User: The target is the ACT domain of Csac_0995, a UPF0735 protein from Caldicellulosiruptor saccharolyticus.

Target sequence: TLALVLQDVPGILSKILNIISDTNANILTINQNIPLGGIATVTISIRTSDMTKSVKELIQEIERVDGVKKIEILGR

Starting antibody Fv: VH: QVQLQQWGAGLLKPSETLSLTCAVYGVSLSKDFWYWIRQPPGKGLEWIGEIKVGVNAEYNPSLKSRVTISVDTSKNQFSLKLSSVTAADTAVYYCARSDNYRGGKAVFALDIWGQGTMVTVSS VL: DIQMTQSPSSLSASVGDRVTITCRASQSVFDDLNWYQQKPGKAPKLLIYAASSLQSGVPSRFSGSGSGTDFTLTISSLQPEDFATYYCQQDNKIPDTFGQGTKLEIK

Predicted complex (target, then binder):
């Protein structure tokens, strides 16, 4: 499970989902809280068994997306 | 204060299995990424692999068929097993950590290292 | 695997000198580049992470720069305790890889 803290800007979640999709990860759930103070919290649960990249590499790609404030792995 | 303490047998015969353990103090194993690195005498550093609790371990392809990294969350320890050792596996082995949550940024630099364990594979 | 090539392999310098060590990656690693110091018989010590960020507790005379494939570690005024071997390391792609090291010796 990935926990993200995002700026509330258009298209940022879509960019993140494209990155995850490109790694062949299976997205299980997406939960987004209502933004507070221009910051949104998003939790994305993924199945990593078929990924073409490591979780470390995925995190590094997501973090490079403009507007990603925080990323954390919460475990399975 | 985070500290890593490692131990294991330092003298092995060819074909034996190297087994090292790293105990983690001052932080939960569940928080960070944990690593094994080795350094042959007088040579550079080689990344063996990494593990995060709840995520499959990743290994150097050059070693993948022989290496296993495991965690024991109840003891706050992680371990390395390297099977079928040869003289080429003689090295100092280090456990290490990356602190992945600096101001919300994911950082994978190795900021804490164990003291090192010299492993010698005899003939 | 991403190859990391350091330059020079060794150098001699005097206390007070400005020292520059370079690291070249065989492909872009963005800013996922770290610098370590290692003294004989000791584990490496992190100096710089993310190409240019100074690790807590590391003297400000150490600095890092660069992105992509070309990176530099600079020691602005060399101190006696800085004589050691220095390694760069990329953490952008598995396997993580280290440069071959640069040995800094007293002149």

Where is the site?

Model: It spans a target helix bearing Lys56, Gln60, Glu63 and Arg64, and a strand bearing Ile73. Numbering is sequential along each chain, and antibody residues are marked VH or VL. All structures and effects come from a prediction model, with nothing measured in a lab.

User: What happens with VH phenylalanine 33 to serine, VH alanine 106 to aspartate and VL aspartate 91 to histidine?

Model: This mutant is predicted to destabilize the complex greatly. Originally, VH Phe33 rests against target Lys56 and Ile73, the VH Ala106 backbone hydrogen-bonds to Glu63, and VL Asp91 bonds to Gln60. The mutant cannot be placed reliably; lost packing or an acid beside Glu63 may contribute.

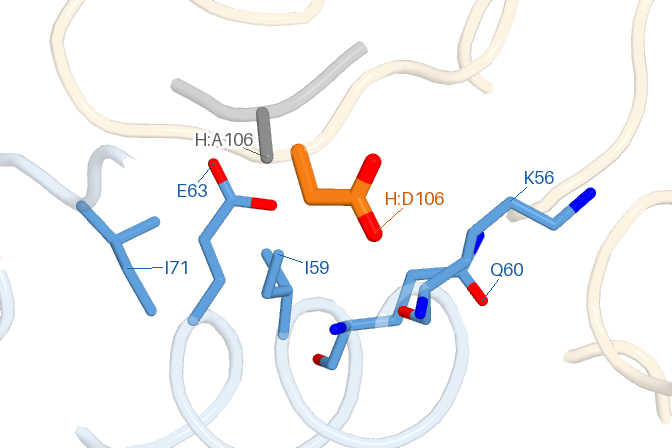
VH alanine 106 to aspartate, overlaid on the earlier pose, with the old side chain gray, the new orange and target residues, including Gln60 and Glu63, blue. The close-ups each come from a single predicted structure, whose polar contacts are dashed; the text goes by what most predictions agree on, which may be fewer bonds.

User: And VH tyrosine 35 to glutamate with VL lysine 93 to tyrosine?

Model: The modelled interaction gets weaker. VH Tyr35 grazes target Lys56, while VL Lys93 sits near the like-charged Lys53. Any relief of that repulsion seems insufficient, and no dependable structure shows why.

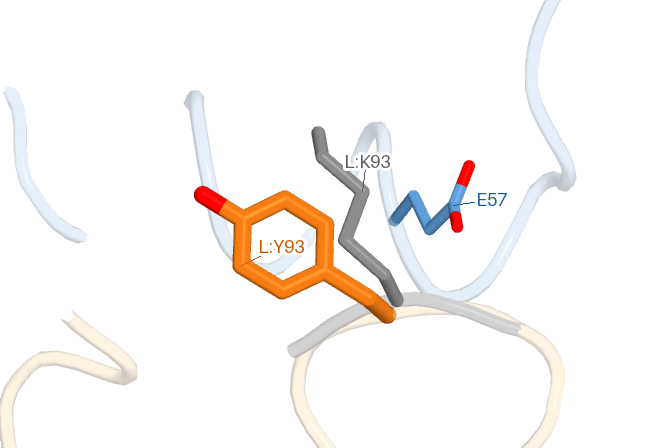
VL lysine 93 to tyrosine, near target Glu57.

User: What about VH phenylalanine 33 to glutamine and VH glutamate 50 to tryptophan?

Model: Affinity is expected to fall sharply. Both original side chains contact target Lys56, VH Glu50 through a salt bridge. The new arrangement is uncertain, but tryptophan cannot replace that charge.

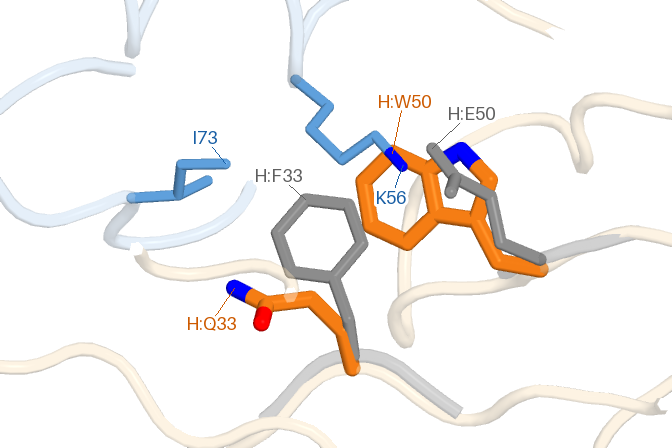
VH glutamate 50 to tryptophan and phenylalanine 33 to glutamine, overlaid on the earlier pose by target Lys56 and Ile73.

User: And VH lysine 31 to glycine with VL aspartate 32 to tyrosine?

Model: The modelled interface improves, making this the current lead. In CDR-L1, VL Tyr32 trades a salt bridge with target Arg64 for packing against Gln60 and Arg64, plus hydrogen bonds to Glu63 and the Gln60 backbone. Its ring and hydroxyl plausibly explain the gain, since VH position 31 makes no lasting contact, though neither edit is tested alone.

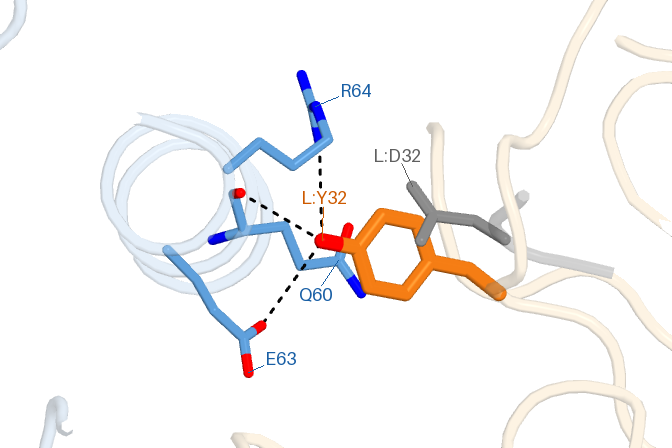
VL aspartate 32 to tyrosine, with target Gln60, Glu63 and Arg64.

User: What of VH glycine 54 to serine, VH glycine 103 to glutamate and VL phenylalanine 30 to tyrosine?

Model: Together they are predicted to stabilize the complex, and all join the current lead. VL Tyr30 lies against target Arg64 as its predecessor does, VH position 54 still brushes Thr48, and VH position 103 has no regular partner. These contacts leave the gain unexplained.

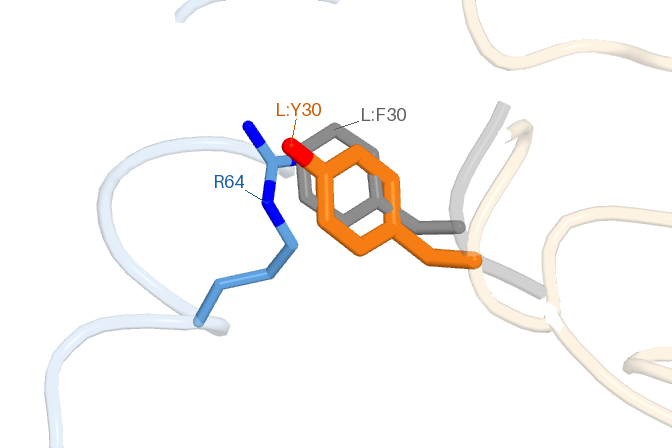
VL phenylalanine 30 to tyrosine, beside target Arg64.

User: And VH tyrosine 35 to threonine, VH valine 55 to glutamate and VL asparagine 92 to histidine?

Model: This combination is expected to reduce affinity. VH Thr35 loses a light touch on target Lys56, and VH Glu55 gives up valine's hydrophobic packing against target Leu2 and Val55. VL His92 preserves the hydrogen bond to Gln60.

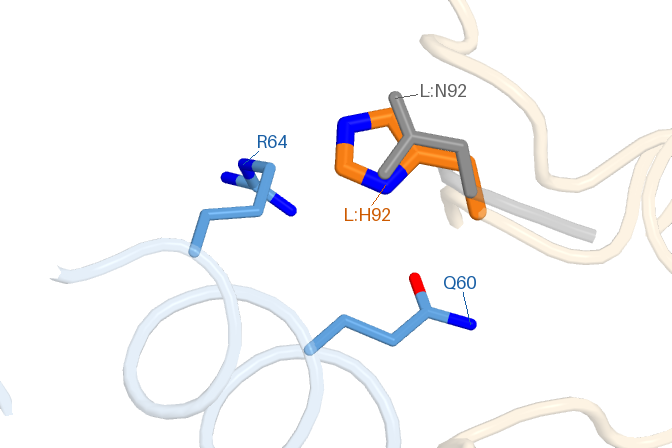
VL asparagine 92 to histidine, with target Gln60 and Arg64.

User: How about VH tyrosine 35 to tryptophan, VL tyrosine 32 to tryptophan and VL asparagine 92 to tyrosine?

Model: The modelled interface deteriorates severely, leaving no trustworthy pose. VL Tyr32 and VL Asn92 both hydrogen-bond to target Gln60 in the current lead, so larger rings may crowd the helix.

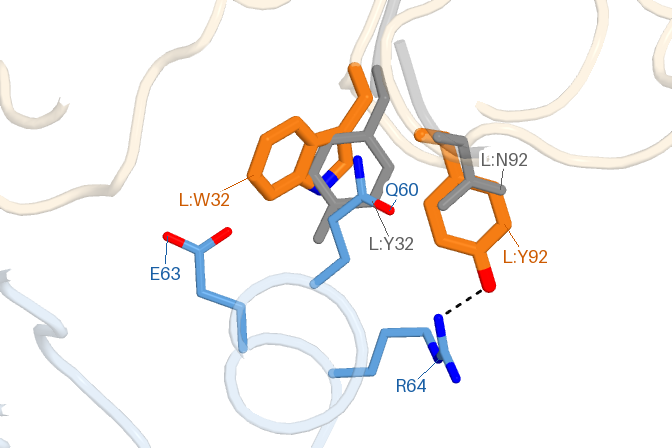
VL tyrosine 32 to tryptophan and asparagine 92 to tyrosine, near target Gln60, Glu63 and Arg64.

User: And, all in VH, lysine 105 to arginine, alanine 106 to proline and phenylalanine 108 to leucine?

Model: The modelled interaction gets much weaker. In CDR-H3, VH Phe108 covers target Lys56, Ile59 and Gln60, while the VH Ala106 backbone bonds to Glu63. The new geometry is unresolved, but proline lacks an amide hydrogen and leucine offers less surface.

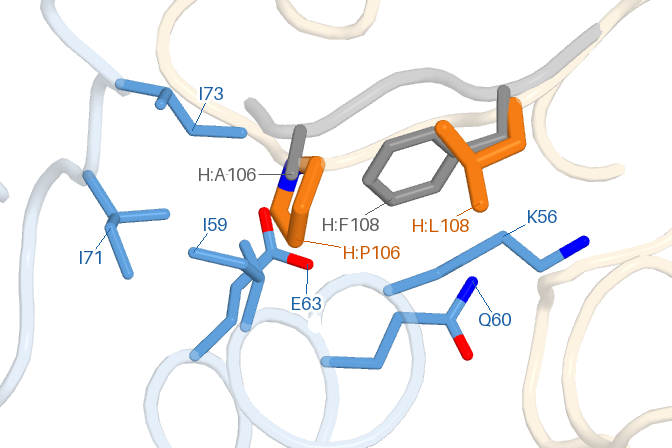
VH phenylalanine 108 to leucine and alanine 106 to proline, overlaid on the earlier pose by target Lys56, Ile59, Gln60 and Glu63.

User: What about VH glutamate 50 to tryptophan, VH glycine 104 to serine and VL tyrosine 32 to alanine?

Model: A large destabilization is predicted, without a reliable placement. The edits remove the VH salt bridge to target Lys56 and the VL ring against Gln60, and might disturb the backbone bond between VH Gly104 and Ile71.

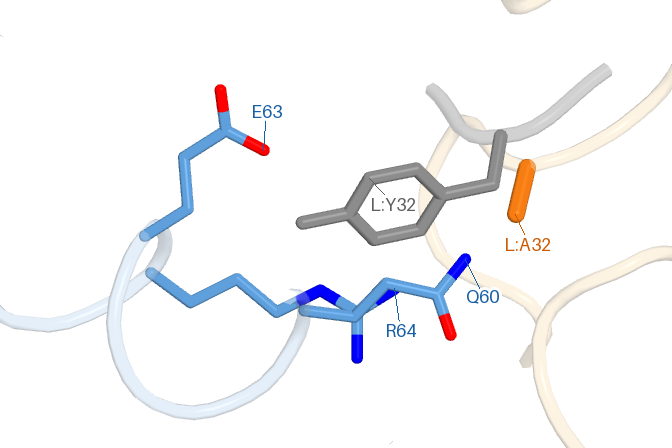
VL tyrosine 32 to alanine, with target Gln60, Glu63 and Arg64.

User: And VH phenylalanine 33 to leucine, VH glutamate 58 to isoleucine and VL lysine 93 to tyrosine?

Model: Expected affinity drops steeply. Beforehand, VH Glu58 leans on target Ser54 and the other two make only glancing contacts. With no credible new pose, the cause stays unclear.

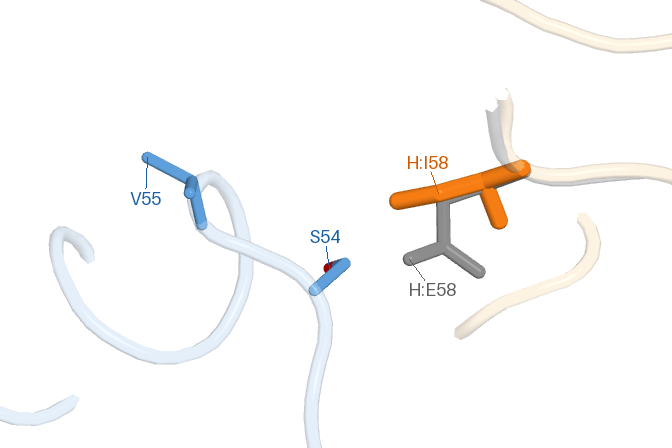
VH glutamate 58 to isoleucine, overlaid on the earlier pose by target Ser54 and Val55.

User: What about just VH tyrosine 35 to threonine and VL asparagine 92 to histidine?

Model: The modelled interface deteriorates, even with VH Val55 intact. VL His92 still bonds to target Gln60, whereas VH Thr35 loses touch with Lys56. The VH tyrosine may matter more than its faint contact suggests.

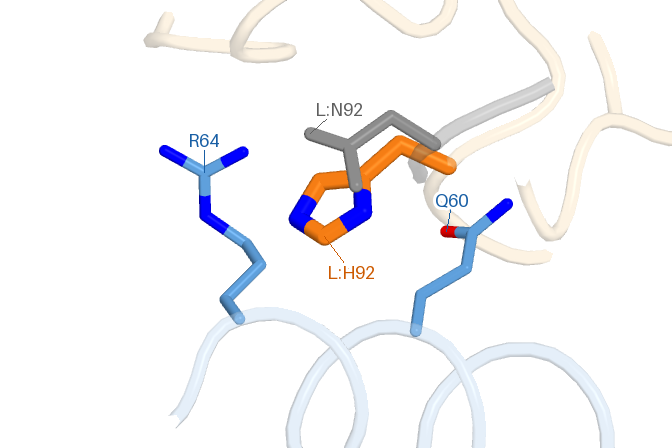
VL asparagine 92 to histidine, near target Gln60 and Arg64.

User: And VH phenylalanine 33 to tryptophan, VH glutamate 103 to aspartate and VL tyrosine 32 to aspartate?

Model: These are predicted to destabilize the complex strongly. VH Trp33 presses on target Val55 and Lys56, and VH Asp103 stays unengaged. VL Asp32 regains the Arg64 salt bridge but loses tyrosine's contacts with Gln60 and Glu63, probably a poor exchange.

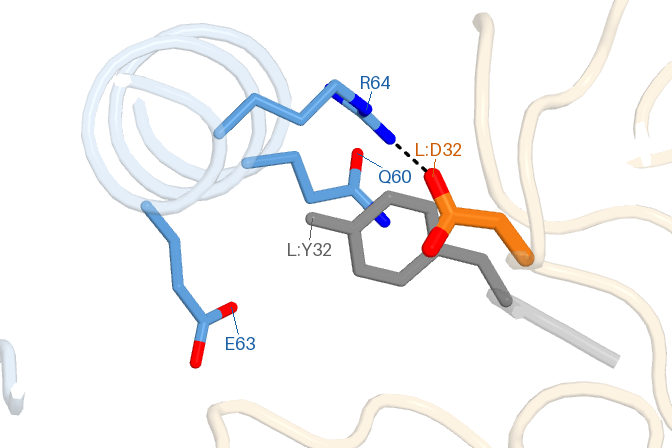
VL tyrosine 32 to aspartate, with target Gln60, Glu63 and Arg64.

User: How about VH lysine 52 to arginine, VL tyrosine 32 to arginine and VL isoleucine 94 to proline?

Model: The modelled interaction weakens. VH Arg52 meets target Ile73 and VL Arg32 pairs with Glu63, but several hydrogen bonds to Gln60 disappear, and VL Pro94 replaces a backbone bond to Glu57 with packing. The new contacts apparently fail to compensate.

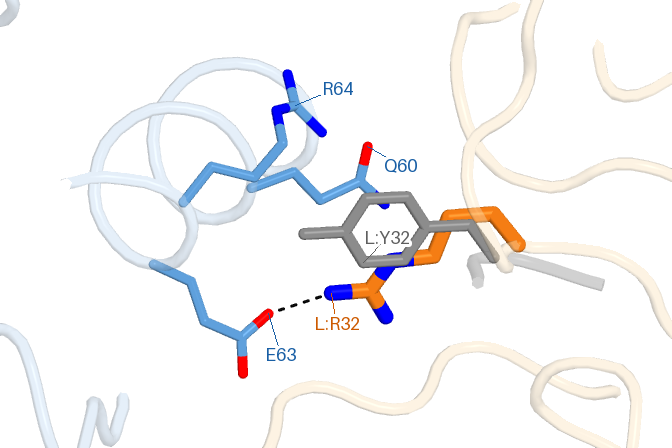
VL tyrosine 32 to arginine, near target Gln60, Glu63 and Arg64.

User: And VH serine 30 to glycine, VH lysine 52 to leucine and VL asparagine 92 to histidine?

Model: This mutant is expected to enhance affinity and becomes the current lead. In CDR-H2, VH Leu52 settles against target Ile73, which lysine only skims. VH Gly30 brushes Gly75 and Arg76, and VL His92 keeps the Gln60 bond. The hydrophobic match may help, but its share is not isolated.

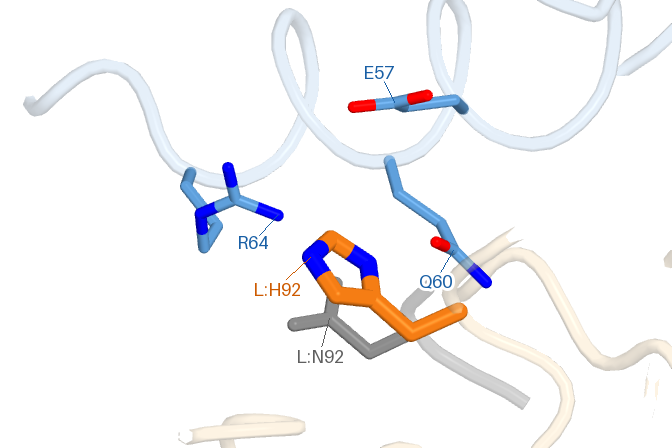
VL asparagine 92 to histidine, with target Glu57, Gln60 and Arg64.

User: What of VH glycine 104 to arginine, VH lysine 105 to arginine and VL isoleucine 94 to proline?

Model: Predicted affinity is essentially unchanged, so the current lead stays. VH Arg105 gains a salt bridge to target Glu63, which VH Arg104 only grazes. VL Pro94 adds packing against Glu57, but VL Lys93 loses its salt bridge there, perhaps cancelling the gains.

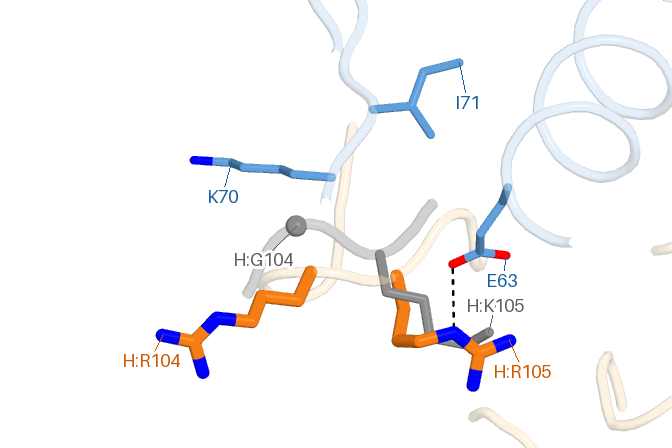
VH glycine 104 to arginine and lysine 105 to arginine, near target Glu63, Lys70 and Ile71.

User: And VH valine 55 to glutamate with VH glycine 104 to lysine?

Model: The pair is predicted to destabilize the complex. VH Glu55 gains a hydrogen bond to target Thr48 but loses packing against Leu2, while VH position 104 shifts its faint contact from the strand to Glu63. Either change could be responsible.

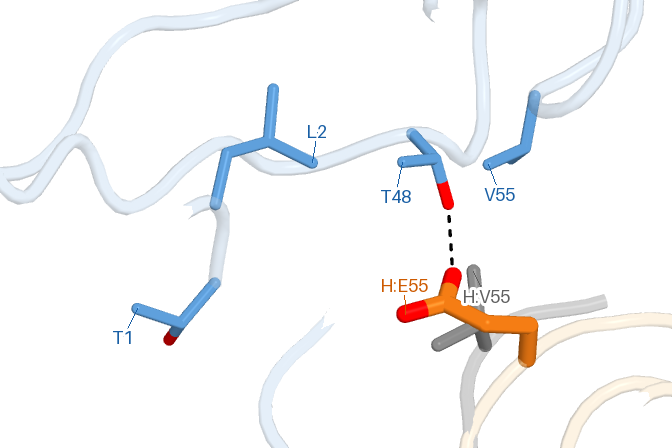
VH valine 55 to glutamate, with target Leu2, Thr48 and Val55.

User: Which design is best overall?

Model: The current lead, carrying VH Gly30, Gly31, Leu52, Ser54 and Glu103 with VL Tyr30, Tyr32 and His92. Its modelled interaction is far stronger than the starting one, and the interface is predicted with moderate confidence.

Final sequence: VH: QVQLQQWGAGLLKPSETLSLTCAVYGVSLGGDFWYWIRQPPGKGLEWIGEILVSVNAEYNPSLKSRVTISVDTSKNQFSLKLSSVTAADTAVYYCARSDNYREGKAVFALDIWGQGTMVTVSS VL: DIQMTQSPSSLSASVGDRVTITCRASQSVYDYLNWYQQKPGKAPKLLIYAASSLQSGVPSRFSGSGSGTDFTLTISSLQPEDFATYYCQQDHKIPDTFGQGTKLEIK

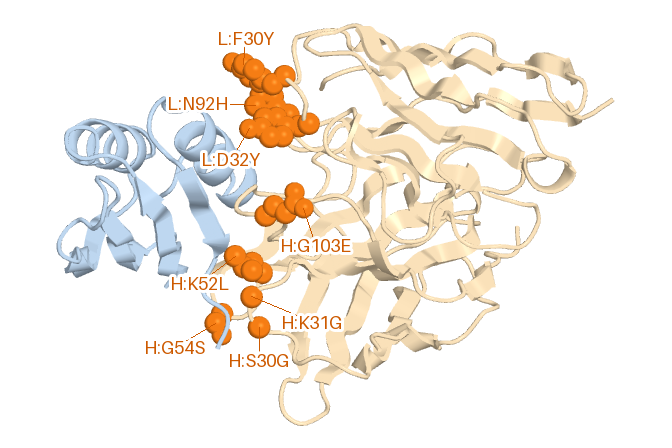
The final complex, with the target pale blue, the antibody pale orange and changed side chains as orange spheres.

User: What does this target want from a binder?

Model: The predictions favor aromatic rings along the helix: VH Phe33 and VH Phe108 at target Lys56, VL Tyr30 at Arg64, and VL Tyr32 across Gln60, Glu63 and Arg64. They also favor acids at VH 50 and VL 96 for Lys56, hydrogen-bonding groups at VL 91 and 92 for Gln60, and aliphatic side chains at VH 52 and 55 for Ile73 and Leu2.

They disfavor replacing VL Tyr32, VH Phe33 or VH Tyr35, and placing tryptophan at VH 50, glutamate at VH 55, aspartate or proline at VH 106, or tyrosine at VL 93. Every mutant combines edits, so these preferences remain inferences.